Biochemist: What surface of the target does this nanobody cover?

Structural biologist: A mostly helical patch, including a short loop, on a PIN domain-containing protein from Alphaproteobacteria. Every structure and outcome here comes from computational prediction, not experiment.

Biochemist: I number each chain sequentially. The target is: MAAFVDTNVLLYLISADTRKAAIAEEVLRTGGHVSVQNLAEMTAVCRRKAKMDWEEIEAVRSLVRQQCKVHPLTVSVHNRAFAIAAQTGYSIYDAQILAAAAKAGCGVVLSEDMHDGHDLSALGLPVVIRNPFVGGSQ

The starting nanobody is: QVQLVESGGGLVQPGGRLRLSCAASGFVGRMIRMQWYRQSPGTERELVAAIAKYSETTDYGDSVKGRFTISRDNAKTTVYLEMNSLKPEDTATYYCSARSLFDKYWGRGTQVTVSS

Predicted structure:
């Protein structure tokens, strides 16, 4: 089953947290979906906070591009995101991920930072947010 | 090829301290995470500590939190494990491990024995 993957999940690929890194790797192995926005956000964090050089970032970026289908950020996606943000209070950036997921036909968005279990069907968006790290404490 | 060489193991009394070192060779900046694992006879290998190369974030097994500290040198090719307040339960073979995006590497291990 295809899932749309938020940036915070992707960043576990370079994290010290071995358990969450393994979960993120399995998500990518099964064929995830991401937005160009996720790639841009990941690059910014890798560059600014992790202080990675461009060749190192390219290695991670290439893995994500090879394992995931990358979706464009379009005016249509942004327009829908604007409506979502206005109704939910999510940031415009989070709302764009939710809108992109719906357009890609993904019923699930994997994120650690958004509201786990939030079902946006009432807003006409057939997307549920899931935290892929919940339930594995050992 | 990547080689990991552990050193610093030995015999120590309860309450003592040791510093383990793991020197990595053959890496060309592709390593993203280094870890220490340990294994006692008849048990499965367990995570002791991990450090991300670039973010400097760390993680620890519950049984060693507050007593052990993982760190790296400035060149990020050597990883250390500072082991304080050692207990007989810490007796094990300690293994260094490194992960690139595609591969996982193991050292040969170094023995730590904490005798009462």
């Amino acid at each position: 089953m295809a899932a749309f993957v938020d940036t915070n999940v992707l960043l576990y690929l370079i994290s010290a947290d071995t358990r969450k890194a393994a979960i993120a790797e399995e998500v990518l192995r099964t064929g995830g979906h991401v937005s160009v926005q996720n790639l841009a956000e990941m690059t910014a964090v890798c560059r600014r906070k992790a202080k990675m050089d461009w060749e190192e970032i390219e290695a991670v970026r290439s893995l994500v591009r090879q394992q995931c289908k990358v979706h464009p950020l379009t005016v249509s996606v942004h327009n829908r995101a604007f409506a979502i943000a206005a109704q939910t209070g999510y940031s415009i950036y989070d709302a764009q991920i939710l809108a992109a997921a719906a357009k890609a036909g993904c019923g699930v968005v994997l994120s650690e930072d958004m509201h786990d279990g939030h079902d946006l069907s009432a807003l006409g968006l057939p997307v549920v947010i899931r935290n892929p790290f919940v339930g594995g404490s050992q | 090829q990547v080689q990991l060489v552990e050193s610093g193991g030995g015999l120590v009394q309860p309450g003592g301290r040791l510093r383990l070192s793991c020197a990595a060779s053959g890496f060309v900046g592709r390593m993203i995470r280094m870890q220490w694992y340990r294994q006692s006879p008849g048990t499965e290998r367990e995570l002791v500590a991990a450090i991300a190369k670039y973010s400097e974030t760390t993680d620890y097994g519950d049984s060693v939190k507050g007593r052990f500290t993982i760190s790296r040198d400035n060149a990020k090719t050597t990883v250390y494990l500072e082991m304080n307040s050692l207990k007989p339960e810490d007796t094990a073979t300690y293994y260094c491990s490194a992960r690139s995006l595609f591969d996982k590497y193991w050292g040969r291990g170094t023995q730590v024995t904490v005798s009462s």

Calling the best design so far the reference, how does alanine 50 to phenylalanine with alanine 52 to leucine compare?

Structural biologist: It probably underperforms the reference. Both mutations add bulk to CDR2, but neither design has a reliable pose to explain why.

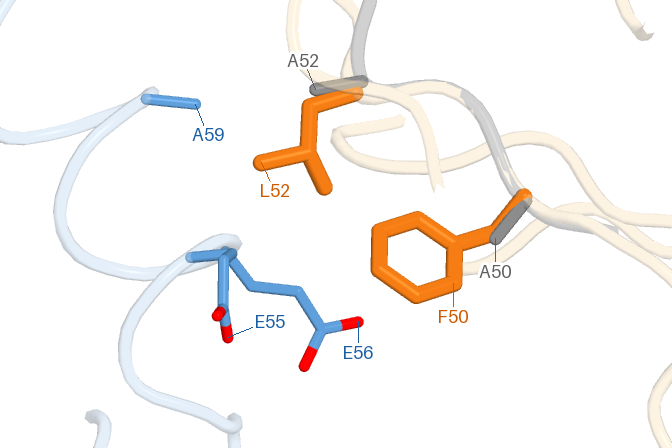
Alanine 50 to phenylalanine and alanine 52 to leucine near target Glu55, Glu56 and Ala59, old binder overlaid on the new pose; old side chains are gray, new ones orange, target residues blue. Only one of the repeated predictions is pictured each time, with dashes for its possible hydrogen bonds; the text goes by what most predictions agree on, which may be fewer bonds.

Biochemist: Does alanine 50 to leucine with aspartate 59 to tyrosine outperform the reference?

Structural biologist: No, it is predicted to underperform. The pose remains uncertain, so these CDR2 mutations have no trustworthy contacts.

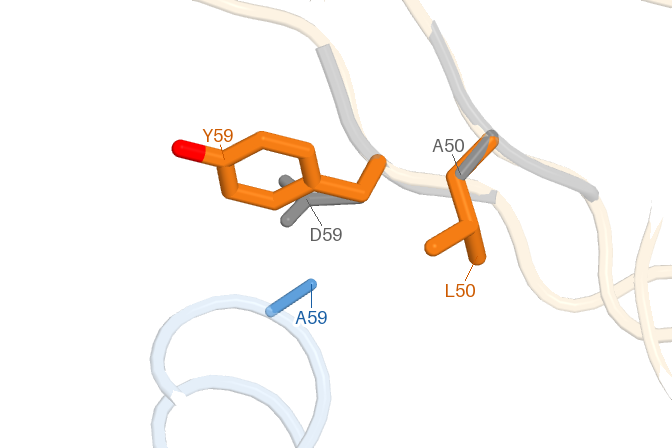
Alanine 50 to leucine and aspartate 59 to tyrosine near target Ala59, old binder overlaid.

Biochemist: Is isoleucine 32 to leucine favourable?

Structural biologist: Strongly favourable in the prediction, and it becomes the reference. A credible pose emerges, with this CDR1 leucine against target Glu25 and Leu63. Moving the branch away from the backbone may let the same hydrophobic bulk fit better.

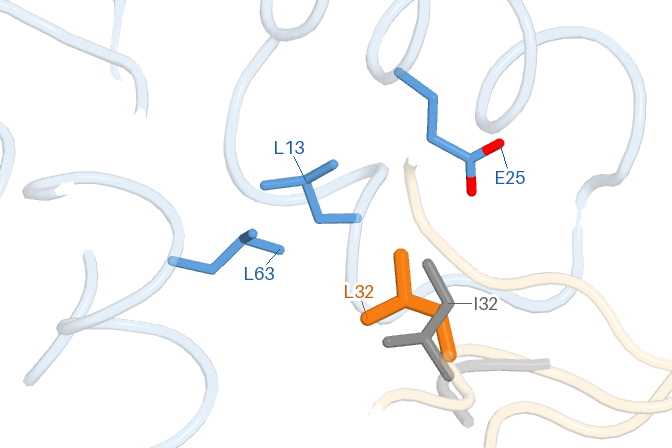
Isoleucine 32 to leucine with target Leu13, Glu25 and Leu63, old binder overlaid.

Biochemist: Does threonine 57 to aspartate give a stronger or weaker binder?

Structural biologist: A stronger one, as modelled, so it carries forward. This CDR2 residue keeps its hydrogen bond to the target's Ala16 backbone, adds one to Ser15 and packs against Ala16. A carboxylate plausibly suits the loop's hydrogen-bond donors. Binder Leu101 also reaches target Leu28.

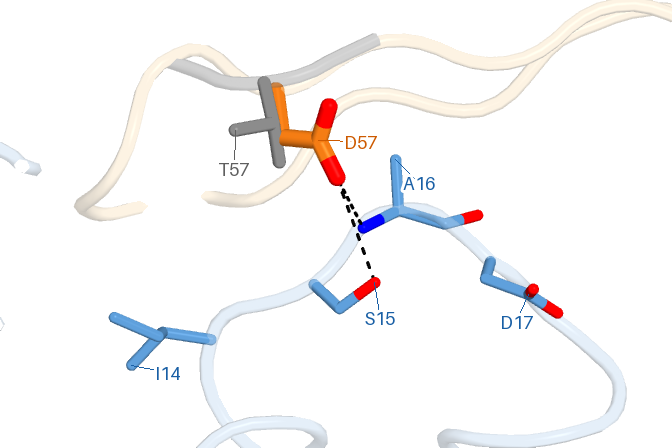
Threonine 57 to aspartate beside target Ile14 through Asp17.

Biochemist: Does leucine 32 to arginine weaken binding?

Structural biologist: Yes, the predicted loss is large. Arginine still touches target Leu63 but loses Glu25, despite their opposite charges, and binder Leu101 leaves target Leu28 and Arg29. The site seems to need compact hydrophobic packing.

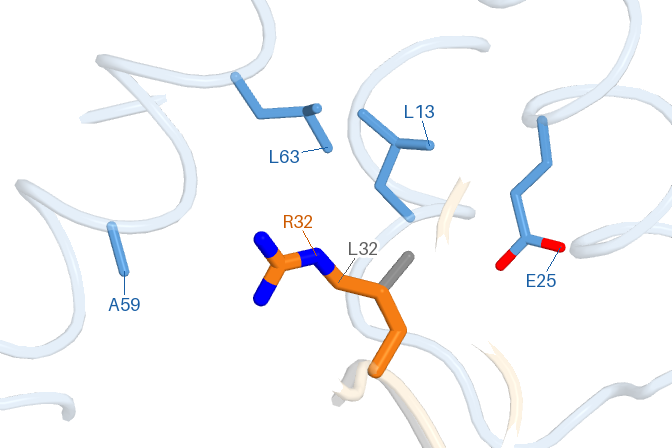
Leucine 32 to arginine with target Leu13, Glu25, Ala59 and Leu63.

Biochemist: What happens with glutamine 35 to lysine and aspartate 57 to serine?

Structural biologist: Predicted binding gets weaker. Position 35, in CDR1, loses its hydrogen bond to target Thr18, and position 57 loses its bond to Ser15. Binder Arg33 gains backbone bonds to target Leu13 and Ser15, apparently without compensating. Either mutation could be responsible.

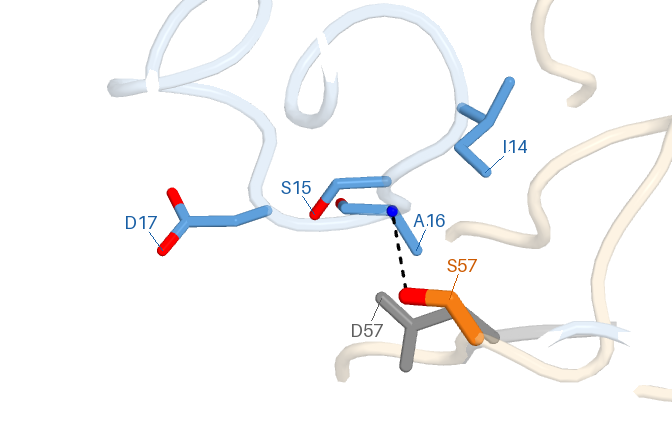
Aspartate 57 to serine beside target Ile14 through Asp17.

Biochemist: How does alanine 50 to tryptophan compare?

Structural biologist: It probably falls far below the reference. The alanine only grazes target Ala16 and Thr18, and tryptophan leaves no dependable pose. I infer there is little room beside the loop.

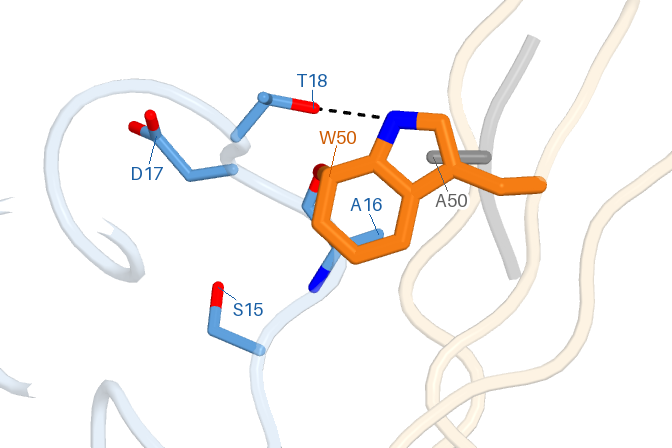
Alanine 50 to tryptophan beside target Ser15 through Thr18.

Biochemist: Does isoleucine 51 to serine outperform the reference?

Structural biologist: No, it is expected to underperform. Both residues merely brush target Ala16, so contacts explain little. Isoleucine may support CDR2 from within the nanobody.

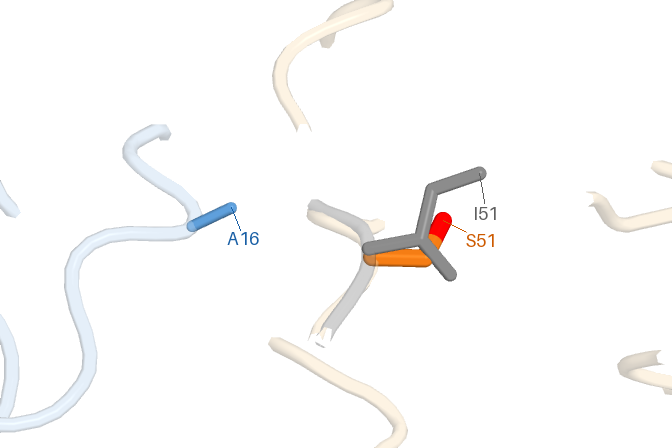
Isoleucine 51 to serine near target Ala16.

Biochemist: Is tyrosine 54 to arginine favourable?

Structural biologist: Unfavourable, by prediction. The CDR2 tyrosine lies against target Met52, Glu56, Ala59 and Val60, whereas arginine meets target Ala50 in a shifted pose. Binder Leu32 loses its packing, and binder Ser55 its bond to the target's Ile14 backbone. A charged tip seems ill-suited to that largely nonpolar patch.

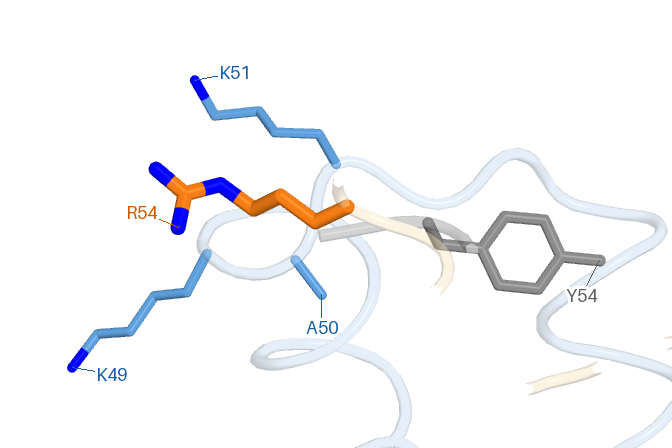
Tyrosine 54 to arginine near target Lys49, Ala50 and Lys51, old binder overlaid.

Biochemist: Is the variant with tyrosine 54 to glutamine and threonine 58 to leucine stronger or weaker?

Structural biologist: Much weaker, as computed. Glutamine also trades the patch for target Ala50, and binder Ser55 and Asp57 lose hydrogen bonds to the target. Position 58 skims target Ala16 either way. I suspect the polar glutamine, though it isn't isolated.

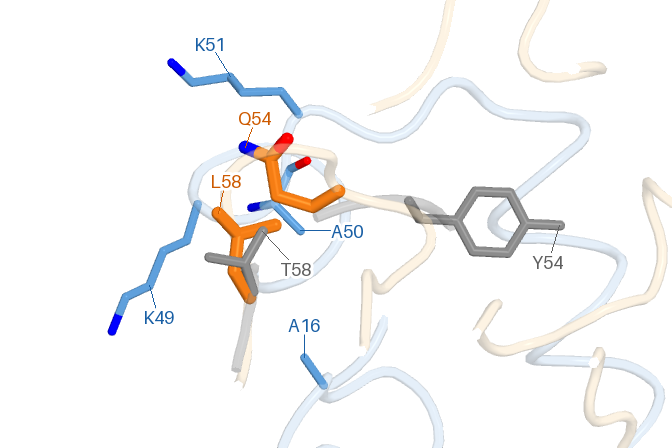
Tyrosine 54 to glutamine and threonine 58 to leucine with target Ala16 and Lys49 through Lys51, old binder overlaid.

Biochemist: Do aspartate 59 to valine and serine 100 to glycine weaken binding?

Structural biologist: Yes, in the model. Valine keeps the contact with target Ala16 and removes a like charge near Asp17, which should help. But binder Leu32 loses target Glu25, and binder Gln35 its bond to Thr18. Glycine, hardly touching the target, might loosen CDR3, but the effects are inseparable.

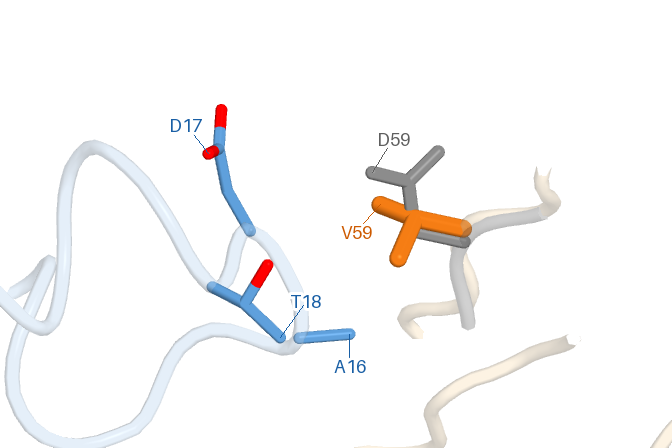
Aspartate 59 to valine beside target Ala16, Asp17 and Thr18.

Biochemist: What happens with tyrosine 54 to leucine and serine 100 to threonine?

Structural biologist: Predicted binding improves, and both join the reference. Leucine keeps target Glu56, Ala59 and Val60 while exchanging Met52 for Ile14. Threonine has no lasting target contact, where serine grazed Glu25. Leucine may fit the patch better, though credit belongs to the pair. The hydrogen bonds to target Thr18 and Ser15 disappear, so neither looks essential.

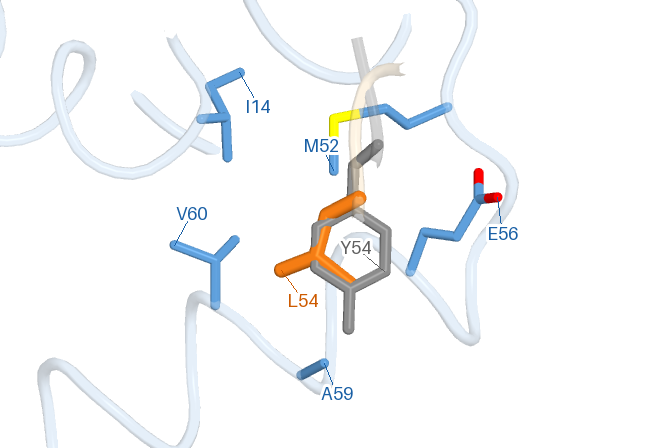
Tyrosine 54 to leucine with target Ile14, Met52, Glu56, Ala59 and Val60.

Biochemist: How does phenylalanine 102 to glutamate compare?

Structural biologist: It probably underperforms. The CDR3 ring rests on target Arg29 and Gln67, while glutamate scarcely reaches Arg29. A broad face for packing seems more useful here than an opposite charge.

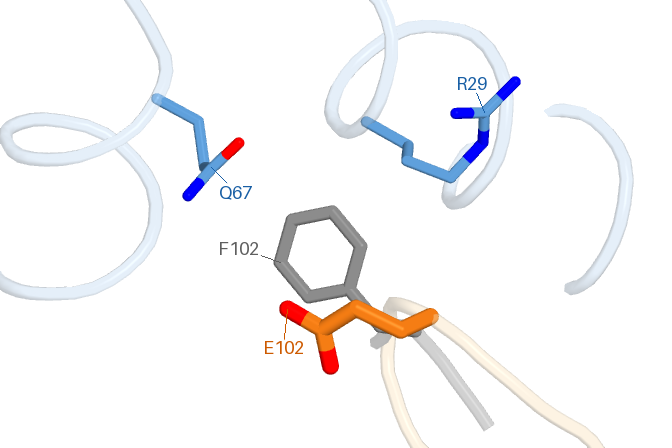
Phenylalanine 102 to glutamate with target Arg29 and Gln67.

Biochemist: Does alanine 52 to phenylalanine outperform the reference?

Structural biologist: No, it is predicted to do far worse. The alanine nestles against target Ile14 and Ser15, and with phenylalanine the pose becomes unreliable. The ring likely cannot fit.

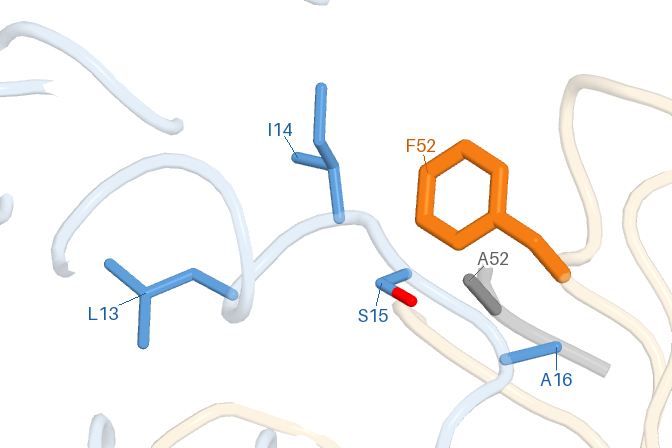
Alanine 52 to phenylalanine beside target Leu13 through Ala16.

Biochemist: Is leucine 54 to phenylalanine with threonine 58 to lysine favourable?

Structural biologist: Unfavourable, as modelled. Phenylalanine keeps leucine's partners and adds target Met52, while position 58 stays peripheral. However, binder Leu32, Arg33 and Ser55 lose packing on target Leu63, Ala16 and Ile14, respectively. The ring may displace its neighbours, though lysine could contribute.

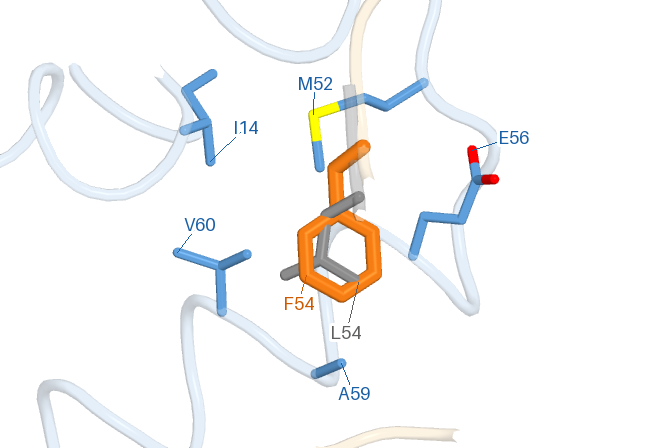
Leucine 54 to phenylalanine with target Ile14, Met52, Glu56, Ala59 and Val60.

Biochemist: Is the isoleucine 51 to threonine variant stronger or weaker?

Structural biologist: Far weaker, by prediction. Contacts don't explain it: the residue still brushes target Ala16, and the bonds to target Thr18 and Ser15 even return. As with serine, a smaller, polar side chain may undermine CDR2.

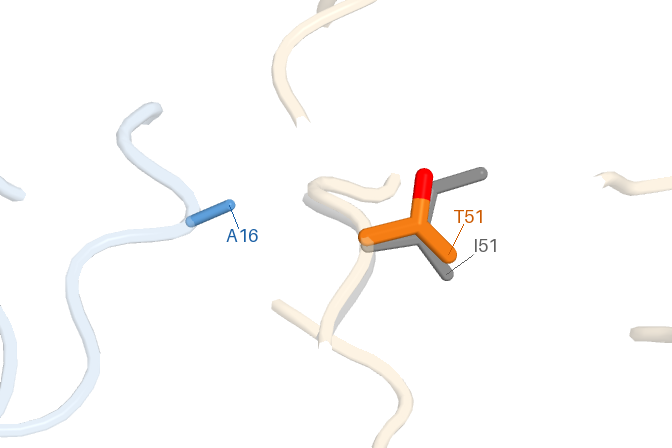
Isoleucine 51 to threonine near target Ala16.

Biochemist: Do glutamate 56 to glycine and lysine 104 to glycine weaken binding?

Structural biologist: No, they are predicted to strengthen it, and both stay. Neither position, in CDR2 and CDR3 respectively, holds a steady target contact before or after, and binder Arg33 loses target Ala21. Contacts offer no explanation; glycine might let either loop settle more easily.

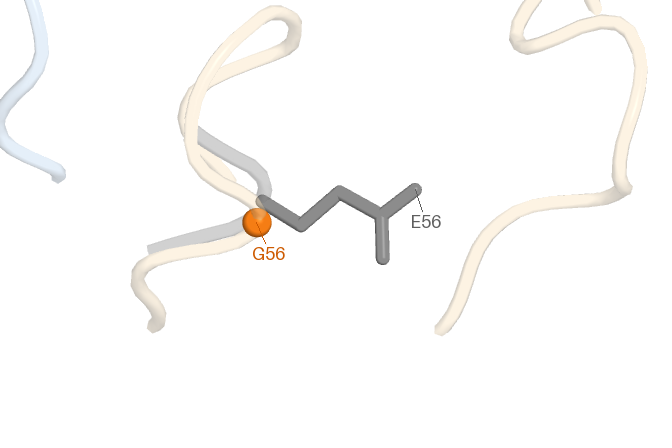
Glutamate 56 to glycine, with no target residue close enough to draw.

Biochemist: Which design is best overall?

Structural biologist: That variant, predicted to be far better than the start, with a confident interface. It carries Leu32, Leu54, Gly56, Asp57, Thr100 and Gly104: QVQLVESGGGLVQPGGRLRLSCAASGFVGRMLRMQWYRQSPGTERELVAAIAKLSGDTDYGDSVKGRFTISRDNAKTTVYLEMNSLKPEDTATYYCSARTLFDGYWGRGTQVTVSS

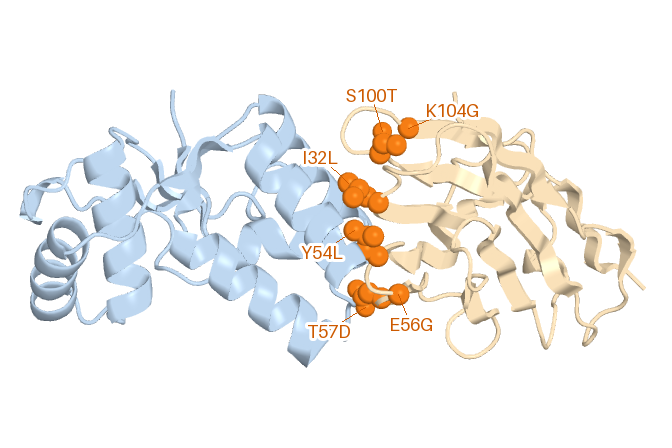
The final complex, target pale blue and binder pale orange, with side chains that differ from the start as orange spheres.

Biochemist: So what does this target want from a binder?

Structural biologist: The predictions favour hydrophobic side chains against its helices: leucine at binder position 32 on target Glu25 and Leu63, probably leucine at 54 on target Glu56 and Ala59, and phenylalanine at 102 on target Arg29 and Gln67. Binder Leu101 spans target Glu25, Leu28, Arg29, Leu63 and Gln67.

Around the target's loop, they favour small residues at binder positions 50 and 52, with binder Ser55 and Asp57 hydrogen-bonding to the backbone of target Ile14 and Ala16. Binder Arg33 and Arg99 form salt bridges with target Glu25, and framework Lys76 with target Glu56, though no variant tests those three.

In the binder, the predictions argue against bulk at 50 and 52, charge at 32, 54 or 102, and small polar replacements for Ile51, even though it hardly meets the target.